Biochemist: The target is the molybdopterin synthase sulfur carrier subunit from TACK group archaea: MMKIKVKFFALIRELAGTKEIEIECREGMKISDLLRELTNTLPDKFREYVFEGSEVSKSLIILVNGKGISEMKGLETELKDSDEIALLPPVSGG

The starting nanobody, numbered sequentially rather than by an antibody scheme, is: QVQLVESGGGLVQPGGSLRLSCAASGFTSSIHQVAWFRQAPGKEREGVSWLATRFSIKTYVDSVKDRFTISRHNANNTVYLQMNMLKPEDTAIYYCAASRNPTFYREEEYFDYWGQGTQVTVSS

This is the structural model for those sequences.
């Protein structure tokens, strides 16, 4: 079992109903798996923001320990024990 | 129906620890969230810690973060609140609550079942 922390910022905090959560999960969980489980548990407005249809919204910013997943394996990035995940809305114009 | 019974409250000195237990019985498979709330004298009841049972999502009110830990033992349908580094401000009646709502919400009105409460007193 791993323990990870997910932090929600700006609008996403309101959609999730909390600013952060702690999750216990199995080894080998990926960002894509995490997002699916969160949208199955958190309010529907959270899912509607995170997904555009069946795909993760391209405007969602996802950091693992401060590093954008685009610099890693994207949605296939594997989570490790004690990882901190941040979900942020896009930074448009600033 | 679901019945919740709290235990483990008591008198403890500042800096001490207590572990509260919430034993659930009845139709416990319908429970998707368990939480601890507390009510200090003269105050409104406030949420302390929440656990979504399906995905093991946990959250805490800021004032108890890093001091309190919520956990679940599935074998006996019991949820625990480990309270460390207790402060006089933690003095309250602590209530266990459970929700049938599969969606994670922290607000008191989403909780369908409540225990009778257990007193925690932190005093020198």
């Amino acid at each position: 079992m791993m323990k990870i922390k997910v932090k929600f910022f700006a609008l996403i905090r309101e959609l999730a109903g909390t600013k952060e959560i702690e999750i216990e999960c199995r080894e080998g969980m990926k960002i894509s798996d995490l997002l699916r489980e969160l949208t199955n548990t958190l309010p529907d407005k959270f899912r509607e923001y995170v997904f555009e249809g069946s795909e993760v919204s391209k405007s969602l910013i996802i950091l693992v320990n401060g590093k954008g997943i685009s610099e890693m394996k994207g949605l296939e990035t594997e989570l490790k024990d004690s990882d901190e995940i941040a979900l942020l809305p896009p930074v448009s114009g600033g | 129906q679901v019945q919740l019974v709290e235990s483990g409250g008591g008198l403890v000195q500042p800096g001490g620890s207590l572990r509260l237990s919430c034993a659930a019985s009845g139709f416990t498979s319908s429970i998707h969230q368990v939480a601890w709330f507390r009510q200090a004298p003269g105050k409104e009841r406030e949420g302390v810690s929440w656990l979504a049972t399906r995905f093991s999502i946990k959250t805490y009110v800021d004032s108890v973060k890093d001091r309190f830990t919520i956990s679940r033992h599935n074998a006996n349908n019991t949820v625990y609140l480990q309270m460390n580094m207790l402060k006089p401000e933690d003095t309250a009646i602590y209530y266990c609550a459970a929700s049938r709502n599969p969606t994670f919400y922290r607000e008191e009105e989403y909780f369908d079942y409540w225990g009778q409460g257990t007193q925690v007193t932190v005093s020198s």

Where does it sit?

Structural biologist: CDR2 lies along the target's E20–E24 strand and the helix bearing E37 and T41, while CDR3 reaches target T41–P43, G17 and T18. Framework D62 and K65 pair with target K19 and E20. Every structure and change in binding here is predicted, not measured.

Biochemist: The first round is K58R/F104M. In CDR2, K58 has a backbone hydrogen bond to target E22 and a salt bridge to E24. In CDR3, F104 bonds to target T41's backbone and rests against T41 and L42. Tighter or looser?

Structural biologist: Tighter, as predicted, making this the best design so far. Both backbone bonds survive, but the salt bridge and packing go, so the contacts don't explain the gain.

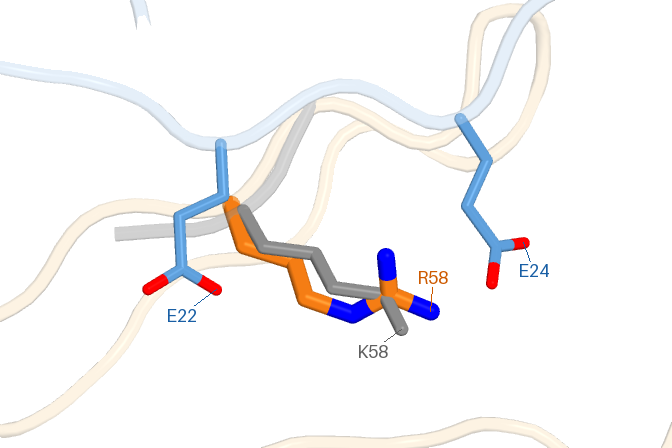
K58R beside target E22 and E24, with the old side chain gray, the new orange and target residues blue. Here and below, any dashes link polar atoms that lie close in one sampled model; the text counts only contacts that most of the models share.

Biochemist: I57 nestles against target I21 and T41, R58 bonds to E22's backbone, and binder Y105 leans on target P43. Would I57K/R58D/Y105R lose grip?

Structural biologist: Yes, its modelled grip loosens greatly, with no reliable pose. Lysine may dislike the hydrophobic patch, and aspartate may repel the target's glutamates.

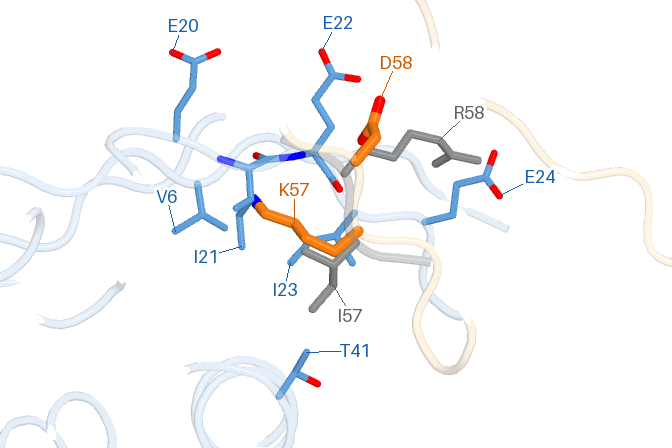
I57K/R58D overlaid on the earlier pose, near target I21, E22, E24 and T41.

Biochemist: A52 grazes target T41, T103 skims T41–P43, and R106 hydrogen-bonds to target G17 and T18. Is A52H/T103S/R106L enhancing, neutral or detrimental?

Structural biologist: Strongly detrimental, by prediction. H52 settles against target T41 and S103 stays peripheral, but L106 only brushes G17 and T18. Leucine cannot make arginine's hydrogen bonds, a plausible cost.

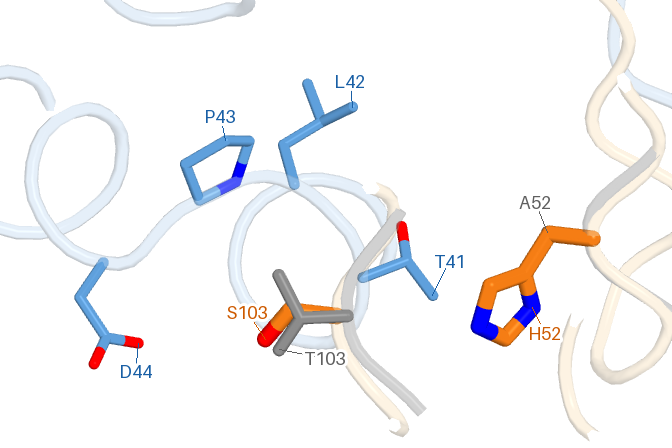
T103S and A52H near target T41–D44.

Biochemist: S56 and R58 make backbone bonds to target E24 and E22, while T103 has little contact. Does S56A/R58V/T103S gain or lose affinity?

Structural biologist: It loses much predicted affinity, and its placement is uncertain. Backbone bonds need no particular side chain, so the contacts offer no clear cause.

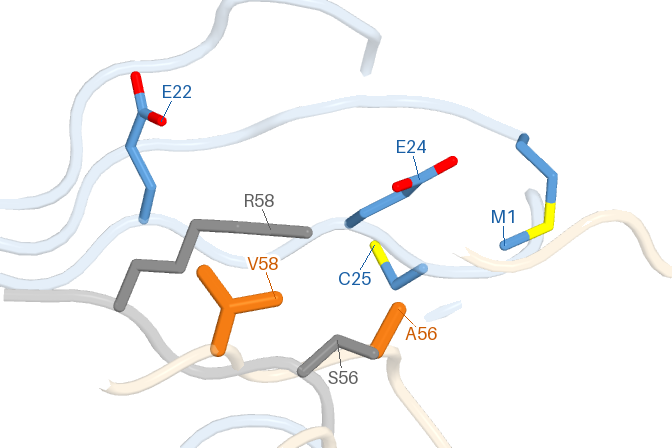
R58V and S56A near target E22 and E24.

Biochemist: Those same S56 and T103 grow larger in S56R/T103W. Gain, loss or neutral?

Structural biologist: A large computed loss, without a dependable pose. Arginine could in principle pair with target E24, but either bulky newcomer might disturb its loop.

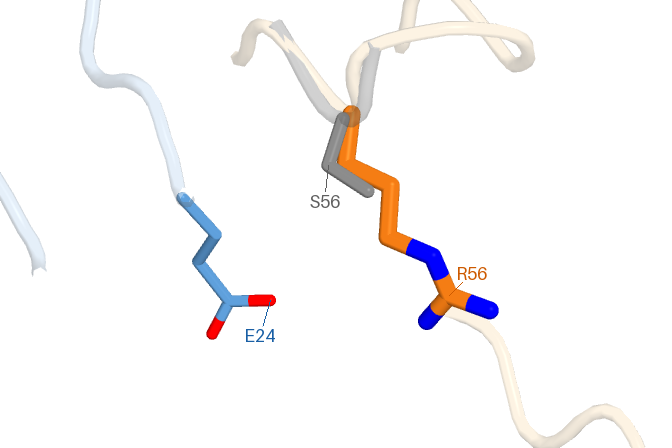
S56R overlaid on the earlier pose, beside target E24.

Biochemist: Suppose we introduce I57N/R58K, where I57 meets target I21 and T41 and R58 bonds to E22. What happens?

Structural biologist: Predicted binding falls steeply, and no convincing complex forms. Lysine was there at the start, so I suspect the polar asparagine, a poor partner for target I21.

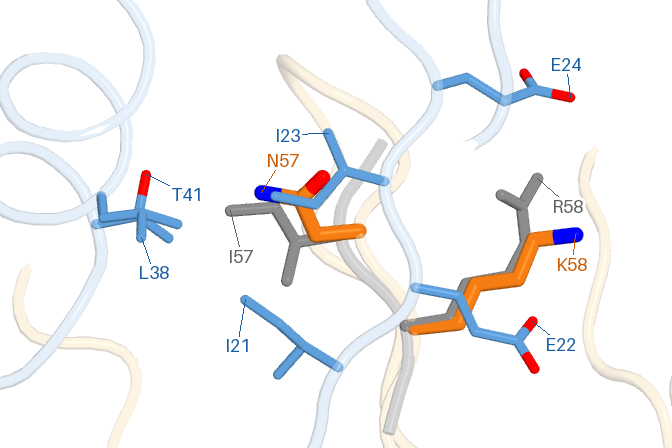
I57N/R58K overlaid on the earlier pose, near target I21–E24 and T41.

Biochemist: S56 bonds to target E24, P102 brushes N40 and T41, and Y105 covers P43. Tighter or looser after S56D/P102L/Y105F?

Structural biologist: Far looser in the model, with no settled position. Aspartate beside target E24 could be repelled, though the other replacements may contribute.

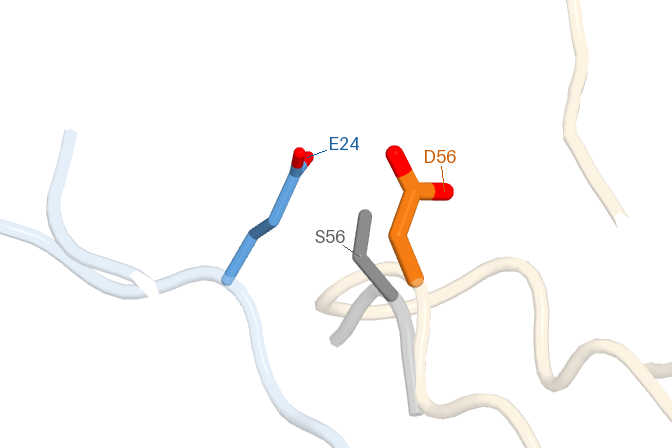
S56D overlaid on the earlier pose, beside target E24.

Biochemist: A52 grazes target T41, F55 lies against E37, and S56 bonds to E24. Would A52V/F55T/S56T lose grip?

Structural biologist: Yes, its expected grip weakens sharply, leaving the pose unresolved. Three β-branched residues close together might strain CDR2.

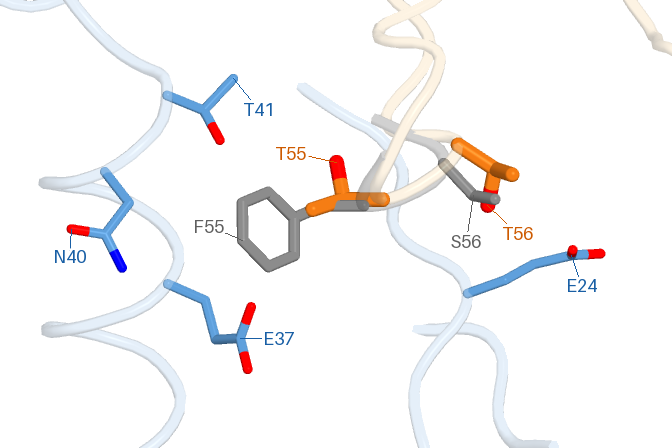
F55T and S56T overlaid on the earlier pose, near target E24, E37 and T41.

Biochemist: A52V/F55N/P102G alters that same A52 and F55, plus P102 at the edge of target N40 and T41. How would you classify it?

Structural biologist: Enhancing, by prediction, and it becomes the best design so far. V52 packs against target T41, N55 hydrogen-bonds to E37 and T41, and G102 has little contact. Binder R54 gains a salt bridge to target E37 and R58 now rests on E22, though S56 loses its backbone bond. This polar helix face probably suits an amide better than a phenyl ring, but the three replacements share the credit.

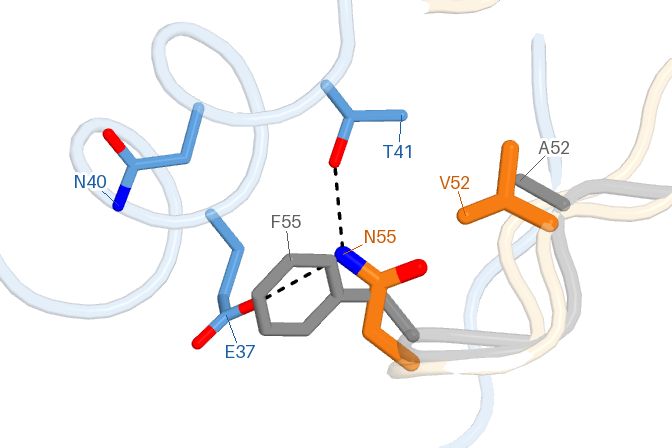
F55N and A52V near target E37, N40 and T41.

Biochemist: T103 skims target T41–P43, and R106 bonds to G17 and T18. Does T103G/R106G gain or lose affinity?

Structural biologist: It loses heavily in the prediction and has no trustworthy pose. Glycine removes the arginine's contacts and may leave CDR3 too flexible.

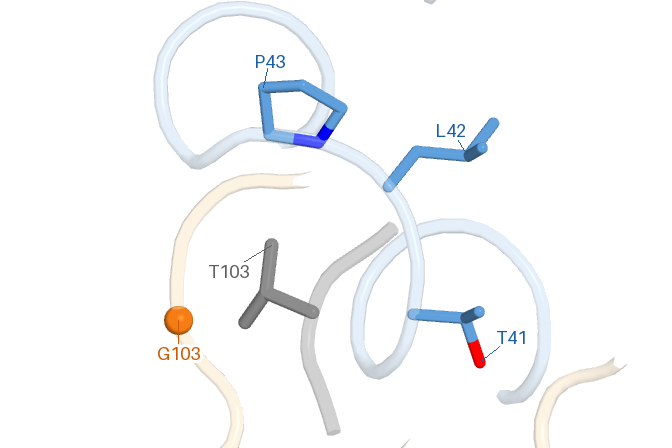
T103G overlaid on the earlier pose, near target T41–P43.

Biochemist: V34 in CDR1 has no lasting target contact. R58 bonds to and packs against target E22, and now shows a salt bridge to E24. Is V34L/R58K a gain, loss or neutral?

Structural biologist: About neutral, as computed, so it isn't carried forward. L34 makes no steady contact either. K58 loses the packing but keeps the backbone bond and salt bridge, suggesting either positive residue serves.

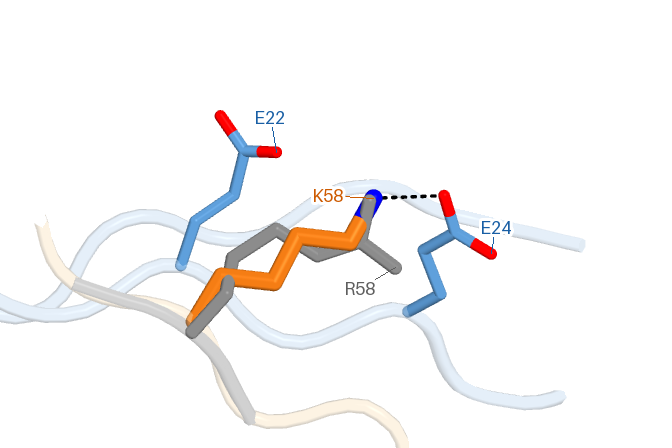
R58K beside target E22 and E24.

Biochemist: N55 bonds to target E37 and T41, R58 engages E22 and E24, and T103 remains peripheral. What happens with N55Y/R58K/T103Y?

Structural biologist: Modelled binding drops sharply, with no credible placement. Lysine was just tolerated, which points toward the tyrosines; Y55 may not reproduce asparagine's compact hydrogen bonding.

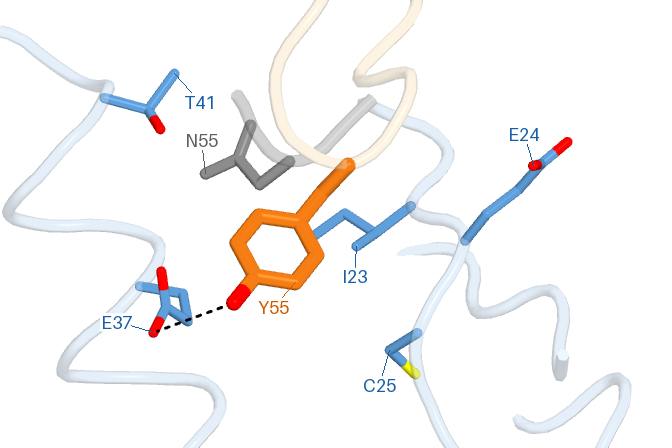
N55Y near target E24, E37 and T41.

Biochemist: T103 brushes target T41–P43, and Y105 rests on P43. Tighter or looser after T103N/Y105N?

Structural biologist: Much looser, by prediction, and the pose is uncertain. Aromatic rings pack well against proline, and asparagine probably cannot substitute.

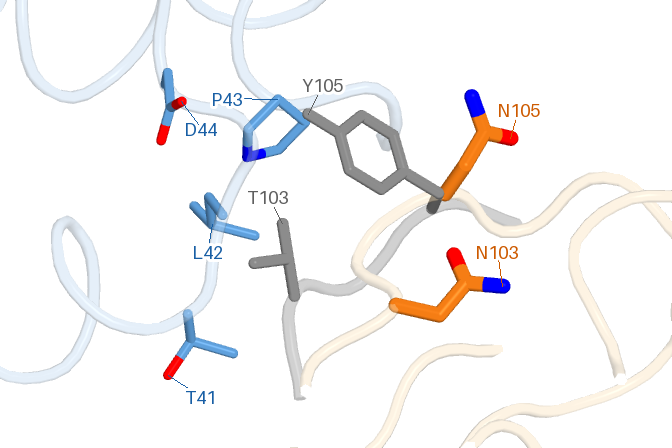
T103N/Y105N overlaid on the earlier pose, near target T41–D44.

Biochemist: R54 pairs with target E37 and bonds to T41, R58 holds E22 and E24, and M104 bonds to T41's backbone and touches L42. Would R54H/R58K/M104Q lose grip?

Structural biologist: Yes, its computed grip loosens greatly, without a reliable complex. Histidine, shorter and mostly uncharged, likely forfeits the salt bridge, while glutamine is polar for a leucine contact.

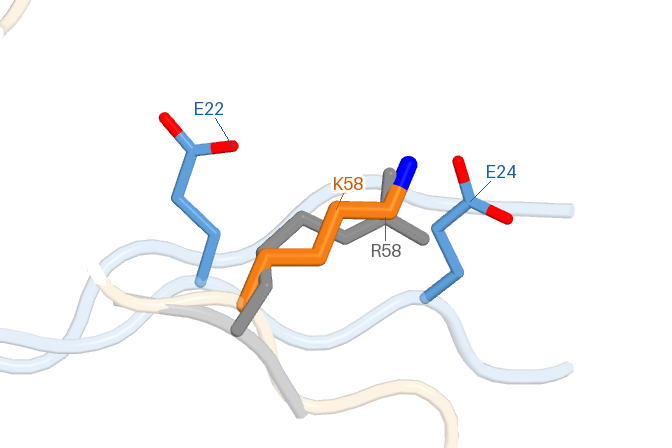
R58K overlaid on the earlier pose, beside target E22 and E24.

Biochemist: S56 now only skims target E22–E24, I57 sits against I21, I23 and T41, and M104 meets T41 and L42. Is S56N/I57R/M104Y enhancing, neutral or detrimental?

Structural biologist: Severely detrimental in the model, with no firm pose. Arginine among the target's isoleucines seems costly, consistent with the other polar replacements at 57.

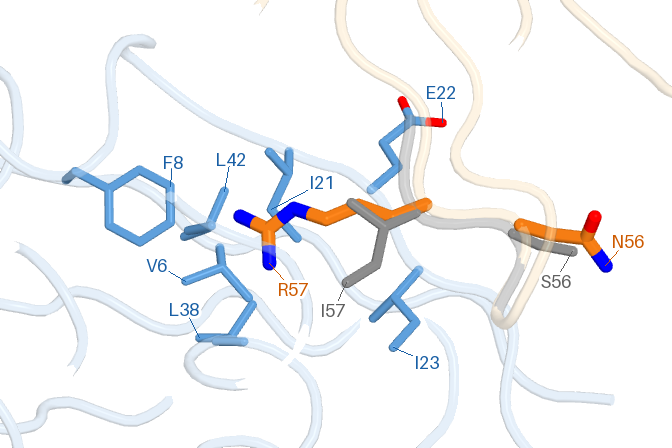
I57R and S56N overlaid on the earlier pose, near target I21, I23 and L38.

Biochemist: V52 touches target T41, R54 holds E37 and T41, and Y105 covers P43. Does V52T/R54N/Y105V gain or lose affinity?

Structural biologist: It loses a great deal of predicted affinity. T52 still meets target T41, but N54 and V105 make no lasting contact, perhaps being too short. Binder R58 and T59 also lose their packing against target E22 and T18.

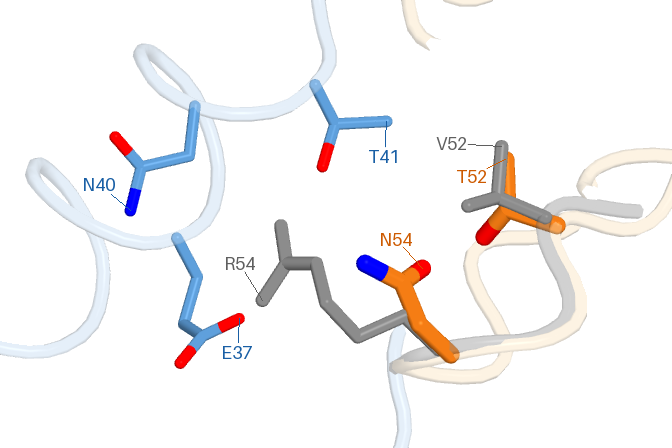
R54N and V52T near target E37, N40 and T41.

Biochemist: T103 grazes target T41–P43, while R106 bonds to G17 and T18. Gain, loss or neutral for T103W/R106Q?

Structural biologist: A large predicted loss. W103 spreads over target N40, T41 and L42, but Q106 merely brushes G17 and T18. The added packing apparently cannot offset the lost hydrogen bonds, or the tryptophan carries its own cost.

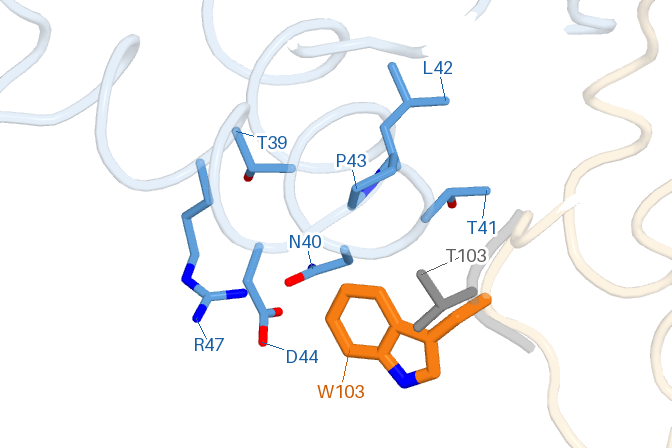
T103W near target N40–P43.

Biochemist: Which design is best overall?

Structural biologist: The one carrying A52V/F55N/K58R/P102G/F104M, predicted to bind far better than the start, with a confidently modelled interface: QVQLVESGGGLVQPGGSLRLSCAASGFTSSIHQVAWFRQAPGKEREGVSWLVTRNSIRTYVDSVKDRFTISRHNANNTVYLQMNMLKPEDTAIYYCAASRNGTMYREEEYFDYWGQGTQVTVSS

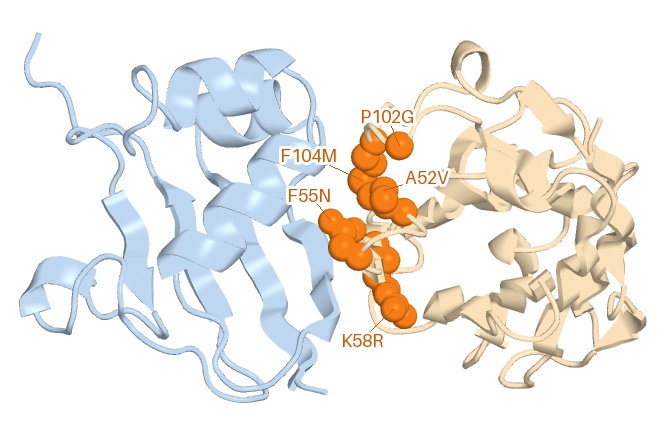
The final complex, target pale blue and binder pale orange, with side chains that differ from the start as orange spheres.

Biochemist: So what does this target want?

Structural biologist: Along its acidic strand, the predictions favor hydrophobic I57 against target I21 and I23, and arginine or lysine at 58, bonded to E22's backbone and paired with E24. At its helix they favor R54 and N55 hydrogen-bonding around E37 and T41, with compact V52 alongside. In CDR3 they favor M104 against target T41 and L42, Y105 on P43, and R106 reaching G17 and T18. Binder T59, D62 and K65 also contact target T18–E20, though they were never varied.

They disfavor polar residues at 57, acids near the target's glutamates, and shorter side chains at 54, 105 or 106. Every variant altering S56 or T103 also fares badly, despite their modest side-chain contacts. Replacements always came in groups, so each preference for a single position remains an inference.